# Designing a minibinder against a bacterial pyrimidine/purine nucleoside phosphorylase

A histidine on an exposed strand edge marked the site on this bacterial pyrimidine/purine nucleoside phosphorylase, offering both a ring to lean against and a backbone to pair with. The binder was a 75-residue miniprotein. All structures and binding outcomes here came from computation, and none was measured.

Target sequence: MSSFPIQFTGVTVTAKANVYFDGNVVSHIVAFPDGTRKTLGLIRPGSYHFGTSAAERMEIVAGSCRVTLDREIVTNEYAAGSHFDVPAHSGFTIEVKEGITEYICSYLS

Starting binder sequence: GVEEEEVEIEGYRIRIRVQSQDLLGEAWYSATAYLKRSDDDDDDDIQILSMPGPPSREAVIREIISQARYFLRNQ

Backbone model:
Amino acid sequence: MSSFPIQFTGVTVTAKANVYFDGNVVSHIVAFPDGTRKTLGLIRPGSYHFGTSAAERMEIVAGSCRVTLDREIVTNEYAAGSHFDVPAHSGFTIEVKEGITEYICSYLS
Amino acid sequence: GVEEEEVEIEGYRIRIRVQSQDLLGEAWYSATAYLKRSDDDDDDDIQILSMPGPPSREAVIREIISQARYFLRNQ
């Protein structure tokens, strides 16, 4: 079996980026015809704390990271092809040791 | 656009920066909370929390204040 890069067609991408942590985390919003939204993002080395309003799924497309969910003490590692979920009204800390980690974030309601 | 305000949370001075974008006629807001370390230089501020948010400026501000309060109480 072959794997293919994840691709979206028929979407609208906002050219202005969301910029966090002095440019070390950046993303673009992708809008789908059905009204759902995702973000595609890049994370440079560092440790970053994000909060959630809606529950989120973070899919790792490239690179790797270490993630600790708020209110938990366990840190898990995620590499390309894996994901983690974050509850609504919560958050997570994501650490990238080297290179660039690339992700897709889906907002779950 | 980008807008900022300062609030006090749990005895800390917190700068909240809100970014907005228009996406297919709906707004998308994100916010970042910074802990103020110096009265005269935002460069010393520490980002404690960022979040993508709901399509309402008021809602993203309420949420980030709530989560910042929780984070600061549990430090």

That histidine was the target's H49. In the starting model, the binder's fourth strand ran along target H49, F50 and G51. Its second and third strands reached target I29 and R37, and its helix lay by target S53, R71, H89 and S90. Each design was built on the baseline, the best sequence up to that point, and compared with it.

## Design 1: L24R/A27V

L24R/A27V was predicted to diminish binding. Binder L24, in a loop, had rested against target T12, while A27 on the third strand only grazed target R37. The variant could not be placed reliably, so contacts offered no explanation. The starting sequence remained the baseline.

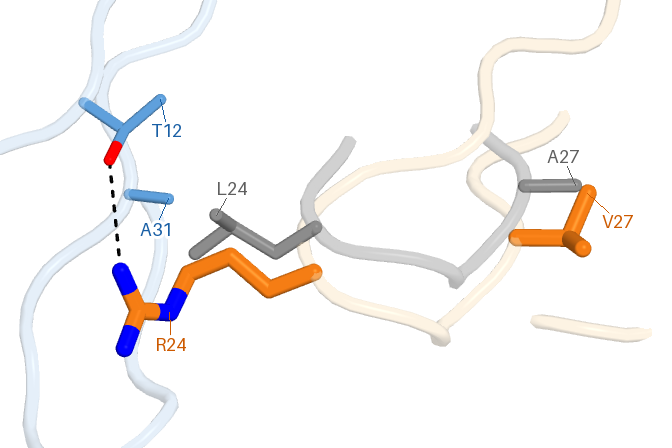
L24R/A27V near target T12 and A31, with old side chains in gray, new ones in orange and target residues in blue. In every panel, a dashed line is a polar contact in that particular model; the description keeps to bonds found in a majority of the models.

## Design 2: L49F/Y70F

L49F/Y70F was strongly disfavored by the calculation. Binder L49 had lain against target H49 and F50, and the helix residue Y70 had touched and hydrogen-bonded to target R71. Phenylalanine added bulk at the first position and removed a hydroxyl at the second, but without a dependable model of the complex, neither could be blamed.

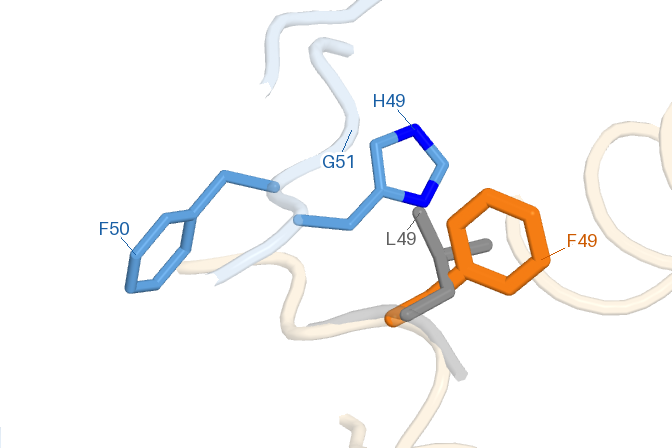
L49F beside target H49, F50 and G51, with the variant laid onto the earlier design's pose.

## Design 3: P52Q

P52Q was expected to enhance affinity and became the baseline. On the binder's fourth strand, proline had touched target Y107, and glutamine reached target Y20 as well. Elsewhere, binder D22 gained a backbone hydrogen bond to target T14, and binder P54 met target S53. A longer, polar side chain probably suited this hydroxyl-rich patch better.

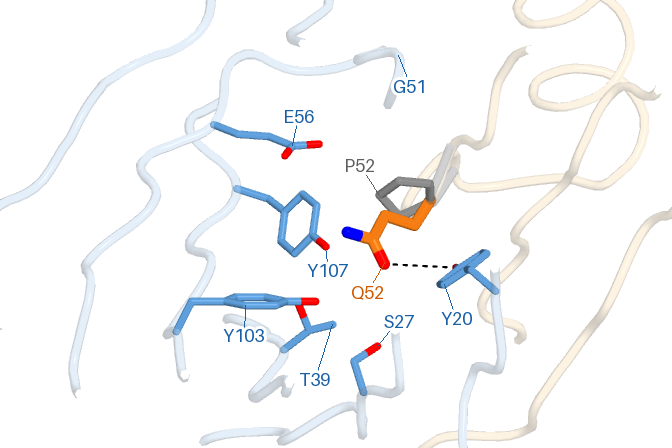
P52Q among target Y20, S27, T39, G51, E56, Y103 and Y107.

## Design 4: Q19R/Q47R

The predicted effect of Q19R/Q47R was strongly negative. Both binder glutamines had hydrogen-bonded to the target's backbone, Q19 at V19 and Q47 at F21, whose ring region Q47 also lay near. Longer, charged arginines may have fitted these spots poorly, though the variant's placement was too uncertain to tell.

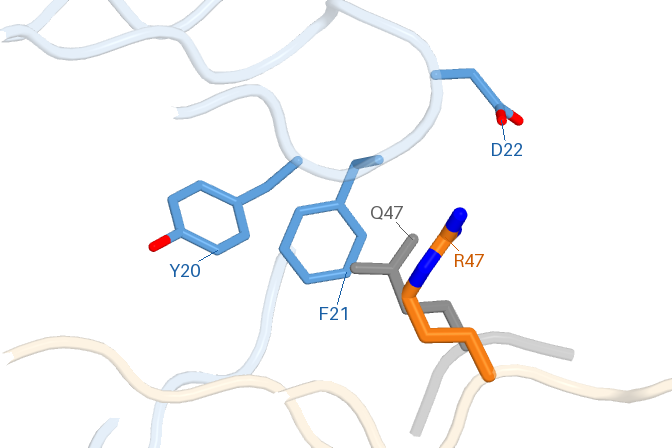
Q47R near target Y20, F21 and D22.

## Design 5: S50A/E63D

S50A/E63D was predicted to boost binding, and both substitutions were kept. Like serine, binder A50 nestled against target Y20, F21 and F50 and paired its backbone with target H49 and G51. A methyl group plausibly suited these aromatic surroundings. On the helix, the shorter D63 retained the hydrogen bond to target H89 and added one to S53.

Binder T32, M51 and Y70 gained contacts with target Y20, T52 and D70, respectively, while binder Q19 and Q21 let go of target V19 and K16. Neither substitution could be credited alone.

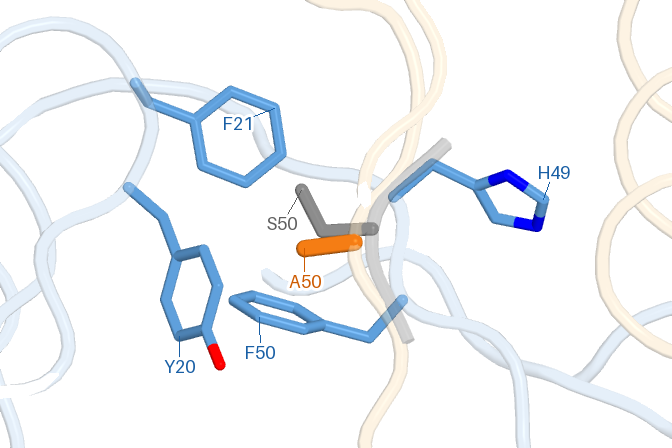
S50A among target Y20, F21, H49 and F50.

## Design 6: F71N

F71N was expected to reduce affinity and was dropped. The binder's helix residue F71 had leaned on target H49. Asparagine stayed in touch and added a hydrogen bond, yet this apparently did not make up for losing a broad nonpolar ring against the histidine.

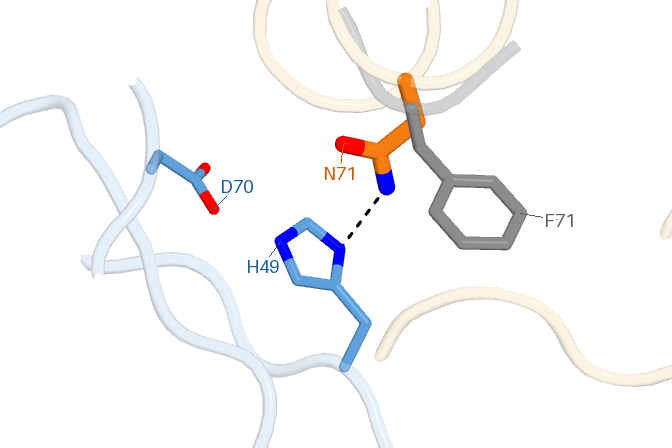
F71N beside target H49 and D70.

## Design 7: L49F/M51V/Q67I

The calculation disfavored L49F/M51V/Q67I. On the binder's fourth strand, F49 lost leucine's contact with target F50, and V51 lost methionine's contact with target T52. On the helix, I67 touched target H49 and G51 but gave up glutamine's hydrogen bond to the target H89 backbone. Binder A50 also lost its backbone bond to target H49, so weaker strand pairing may have contributed.

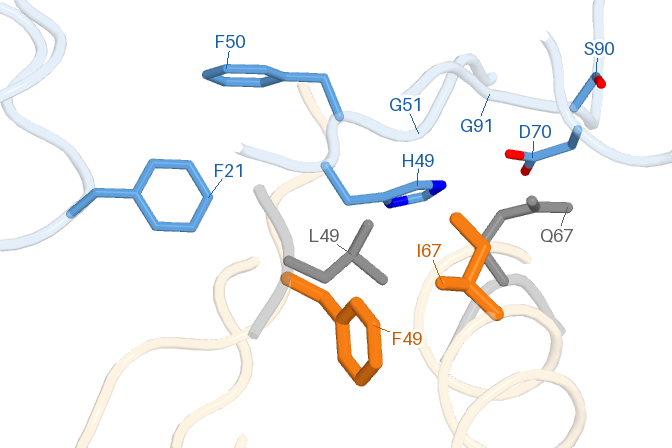
Q67I and L49F near target F21, H49, F50, G51, D70, S90 and G91.

## Design 8: T32I/M51Y

T32I/M51Y was predicted to diminish binding sharply. Binder I32 touched target Y20 as threonine had. Binder Y51 kept methionine's contacts with target G51 and T52 and added hydrogen bonds to the side chain and backbone of S53. These apparent gains did not explain the result, and the baseline stood.

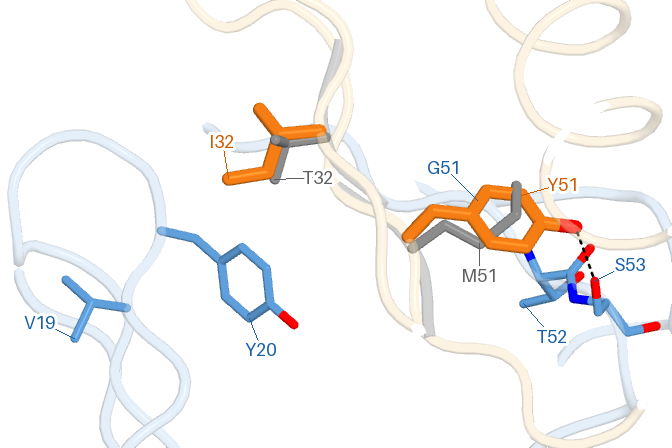
M51Y and T32I near target V19, Y20, G51, T52 and S53.

## Design 9: Q47R/L49V

For Q47R/L49V, the predicted effect was large and negative. Binder R47 formed a salt bridge with target D22 but surrendered the hydrogen bond to the target F21 backbone. The smaller V49 touched target H49 but no longer F50, and binder A50 and F71 lost their links to target H49. Both designs containing Q47R had fared very poorly, which cast suspicion on the arginine without isolating it.

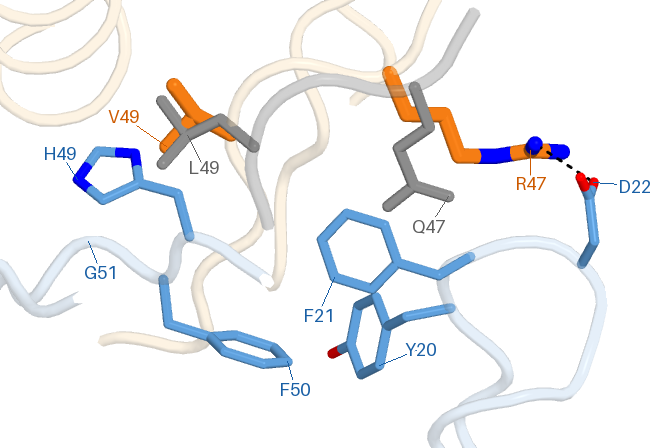
L49V and Q47R near target Y20, F21, D22, H49, F50 and G51.

## Design 10: L23Q/L49F

L23Q/L49F was expected to reduce affinity greatly. On the binder's second strand, Q23 kept leucine's contacts with target I29, A31 and R37 and added a hydrogen bond to T14, but it placed a polar amide on a partly nonpolar patch. Binder F49 spread onto target G51. Meanwhile, binder F71 left target H49, and binder Y70 lost its bond to the target R71 backbone.

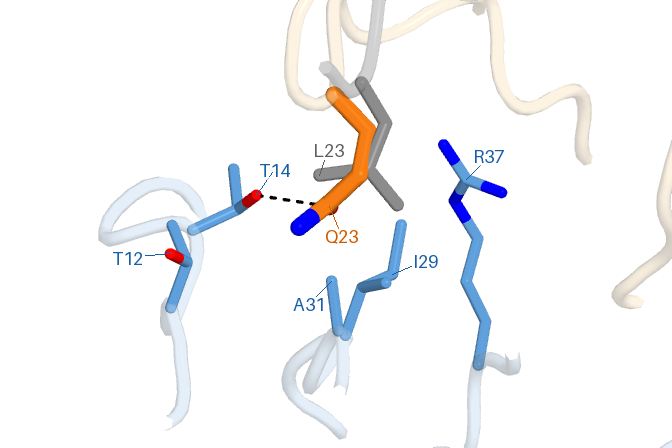
L23Q among target T12, T14, I29, A31 and R37.

## Design 11: L49F

On its own, L49F was disfavored by the calculation. The ring kept leucine's contacts with target H49 and F50 and added G51, so lost contacts were not the explanation. Phenylalanine may simply have been too bulky beside the paired strands. The milder penalty here suggested that L23Q had added a cost of its own in the previous design.

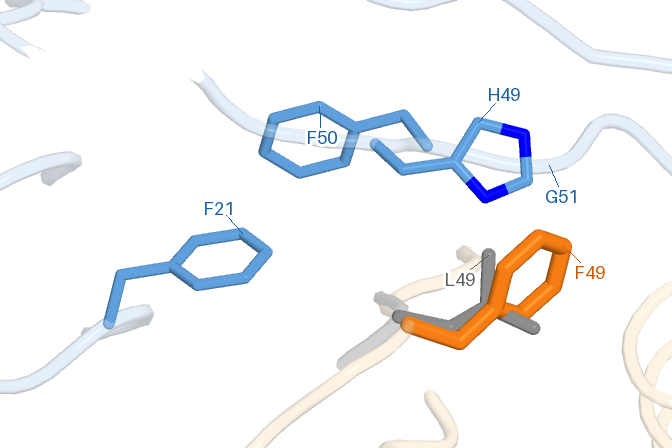
L49F beside target F21, H49, F50 and G51.

## Design 12: L49V/Q52E

L49V/Q52E was predicted to boost binding and became the baseline. Binder Q52 had hydrogen-bonded to target Y20 and touched Y107, whereas E52 hydrogen-bonded to target N18, Y20, S27 and Y107. A carboxylate is a good acceptor for such amide and hydroxyl donors, making this network a plausible source of the gain, although it was not isolated. Binder V49 again gave up target F50, a loss that was evidently tolerable in this pairing.

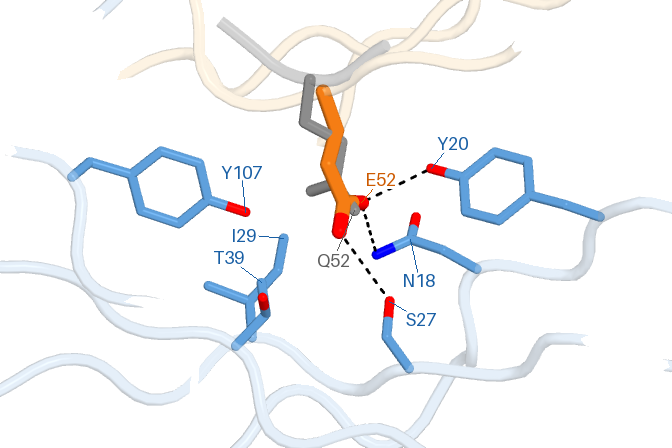
Q52E among target N18, Y20, S27, I29, T39 and Y107.

## Design 13: E26I/D63F

The predicted effect of E26I/D63F was negative. On the binder's third strand, I26 replaced a salt bridge to target R37 with simple contact. Binder F63 lay against target S53 and H89 but could not make aspartate's hydrogen bonds to them. Binder E52 also lost its bond to target S27. Any of these polar losses could have mattered.

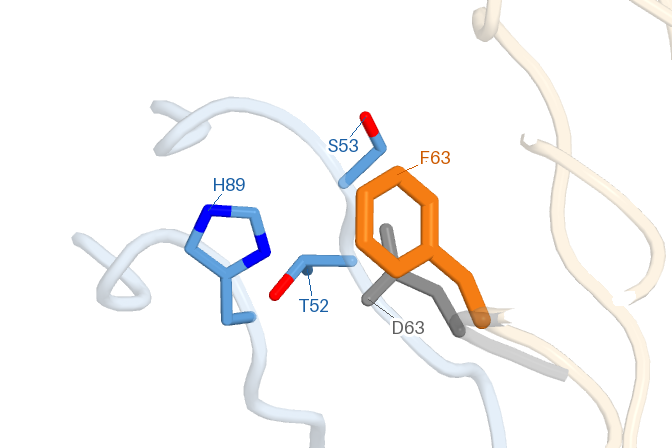
D63F beside target T52, S53 and H89.

## Design 14: L23F/E52S/Q67N

L23F/E52S/Q67N left predicted binding about the same and was not adopted. Binder S52 lost the glutamate's network and only brushed target Y20, E56 and Y107. However, binder F23 extended leucine's reach to target T14 and V30, and N67 added a hydrogen bond to target D70 while keeping those to H49 and the S90 backbone. Gains may have offset the loss, or the network may have mattered less than it appeared to.

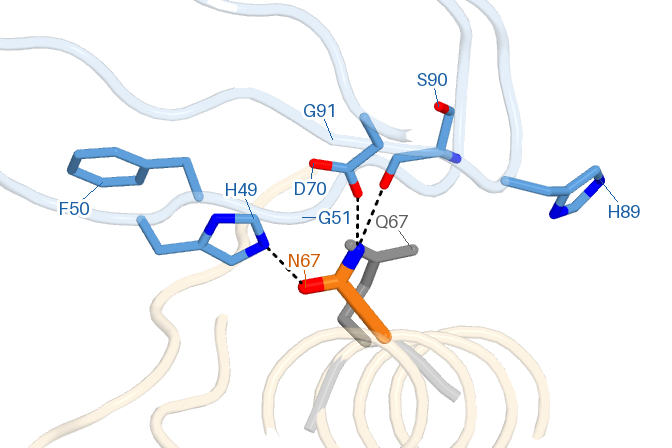
Q67N near target H49, F50, G51, D70, H89, S90 and G91.

## Design 15: L23V/E26K/Q67T

L23V/E26K/Q67T was favored by the calculation, and all three substitutions were carried forward. Binder V23 still touched target I29 and R37 but lost A31 and the backbone bond to R37. Binder K26 lay against target R37 with no salt bridge. Binder T67 kept its contact with target G51 and its bond to the S90 backbone, but not the bond to H49.

These mostly reduced contacts did not explain the gain. The salt bridge was evidently dispensable here, which pointed toward D63F as a likely liability in design 13.

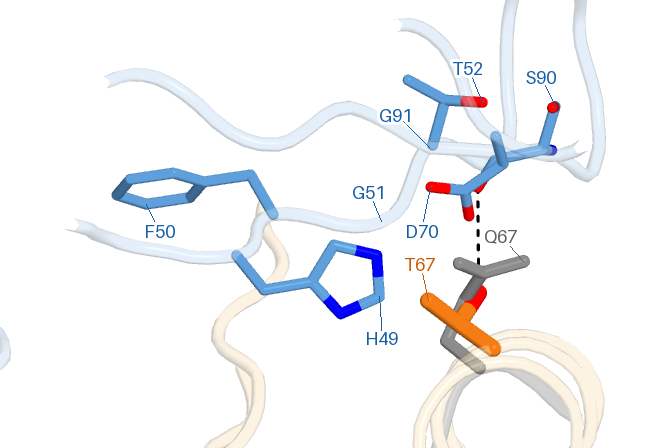
Q67T near target H49, F50, G51, T52, D70, S90 and G91.

## Design 16: E52V/D63F

E52V/D63F was expected to reduce affinity severely. Binder V52 still touched target Y20, and F63 still touched target S53 and H89, but the hydrogen bonds of both acidic residues disappeared. Binder T67 and A27 also lost bonds to target S90 and R37, respectively. Covering both polar patches with nonpolar groups probably left target donors without partners.

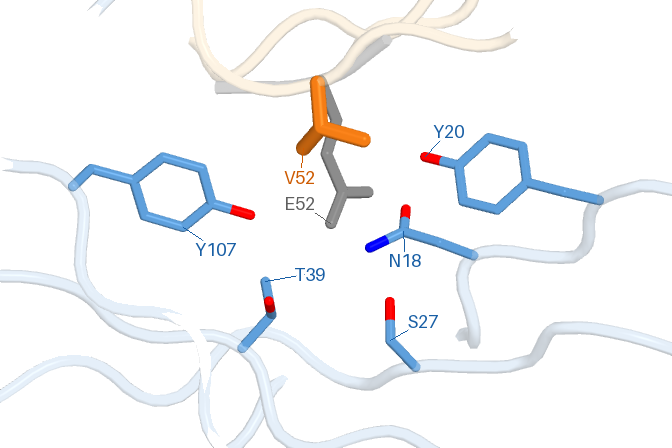
E52V among target N18, Y20, S27, T39 and Y107.

## Design 17: V23I/W28F

The predicted effect of V23I/W28F was roughly neutral, and the baseline stayed. Binder I23 kept target I29 and traded R37 for T12 and A31. On the third strand, F28 kept tryptophan's contacts with target I29, T39 and Y107 but lost R37. This surface seemed to accept more than one combination of hydrophobic shapes.

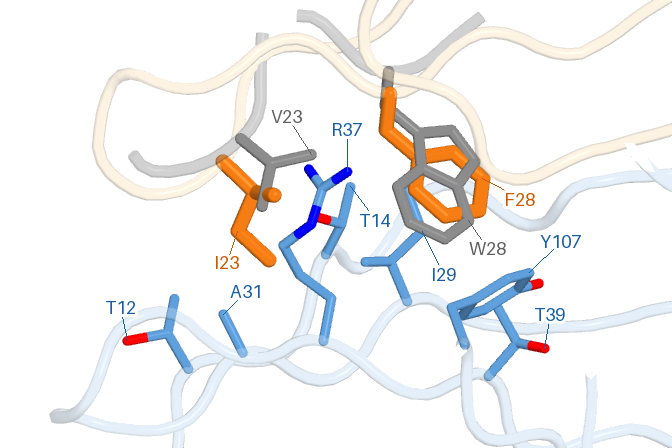
W28F and V23I near target T12, T14, I29, A31, R37, T39 and Y107.

## The resulting binder

Design 15 was the best overall. It differed from the start by L23V/E26K/L49V/S50A/P52E/E63D/Q67T, had a confidently modelled interface, and was predicted to bind far better.

Final binder sequence: GVEEEEVEIEGYRIRIRVQSQDVLGKAWYSATAYLKRSDDDDDDDIQIVAMEGPPSREAVIRDIISTARYFLRNQ

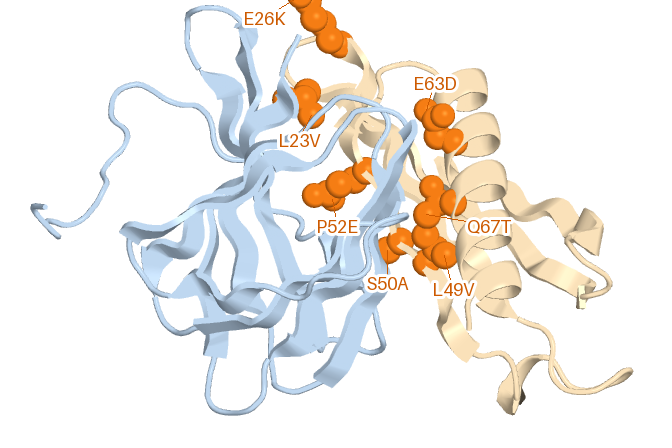
The whole final complex, with the target in pale blue, the binder in pale orange and side chains that differ from the start as orange spheres.

## What this target wants from a binder

The predictions favored a binder strand paired with target H49 and G51, with a small residue at binder position 50 tucked against target Y20, F21 and F50. Beside it, they favored leucine or valine at 49, and retained M51 and the Q47 bond to the target F21 backbone.

At the polar patches, the predictions favored acidic side chains: binder E52 among target N18, Y20, S27 and Y107, and binder D63 by target S53 and H89. Serine at 52 was tolerated alongside other changes. Binder position 67 did well with polar residues able to reach the target S90 backbone.

Nonpolar contact was favored from binder F71 against target H49, and from a hydrophobic residue at 23 and an aromatic one at 28 over target I29. Binder position 26 did not need to be acidic.

The clearest substitutions to avoid were L49F and F71N, each disfavored alone. Q47R, D63F, E52V, L23Q and T32I/M51Y were also suspect, though seen only in combinations. Extra hydrogen bonds or a new salt bridge did not by themselves ensure better predicted binding.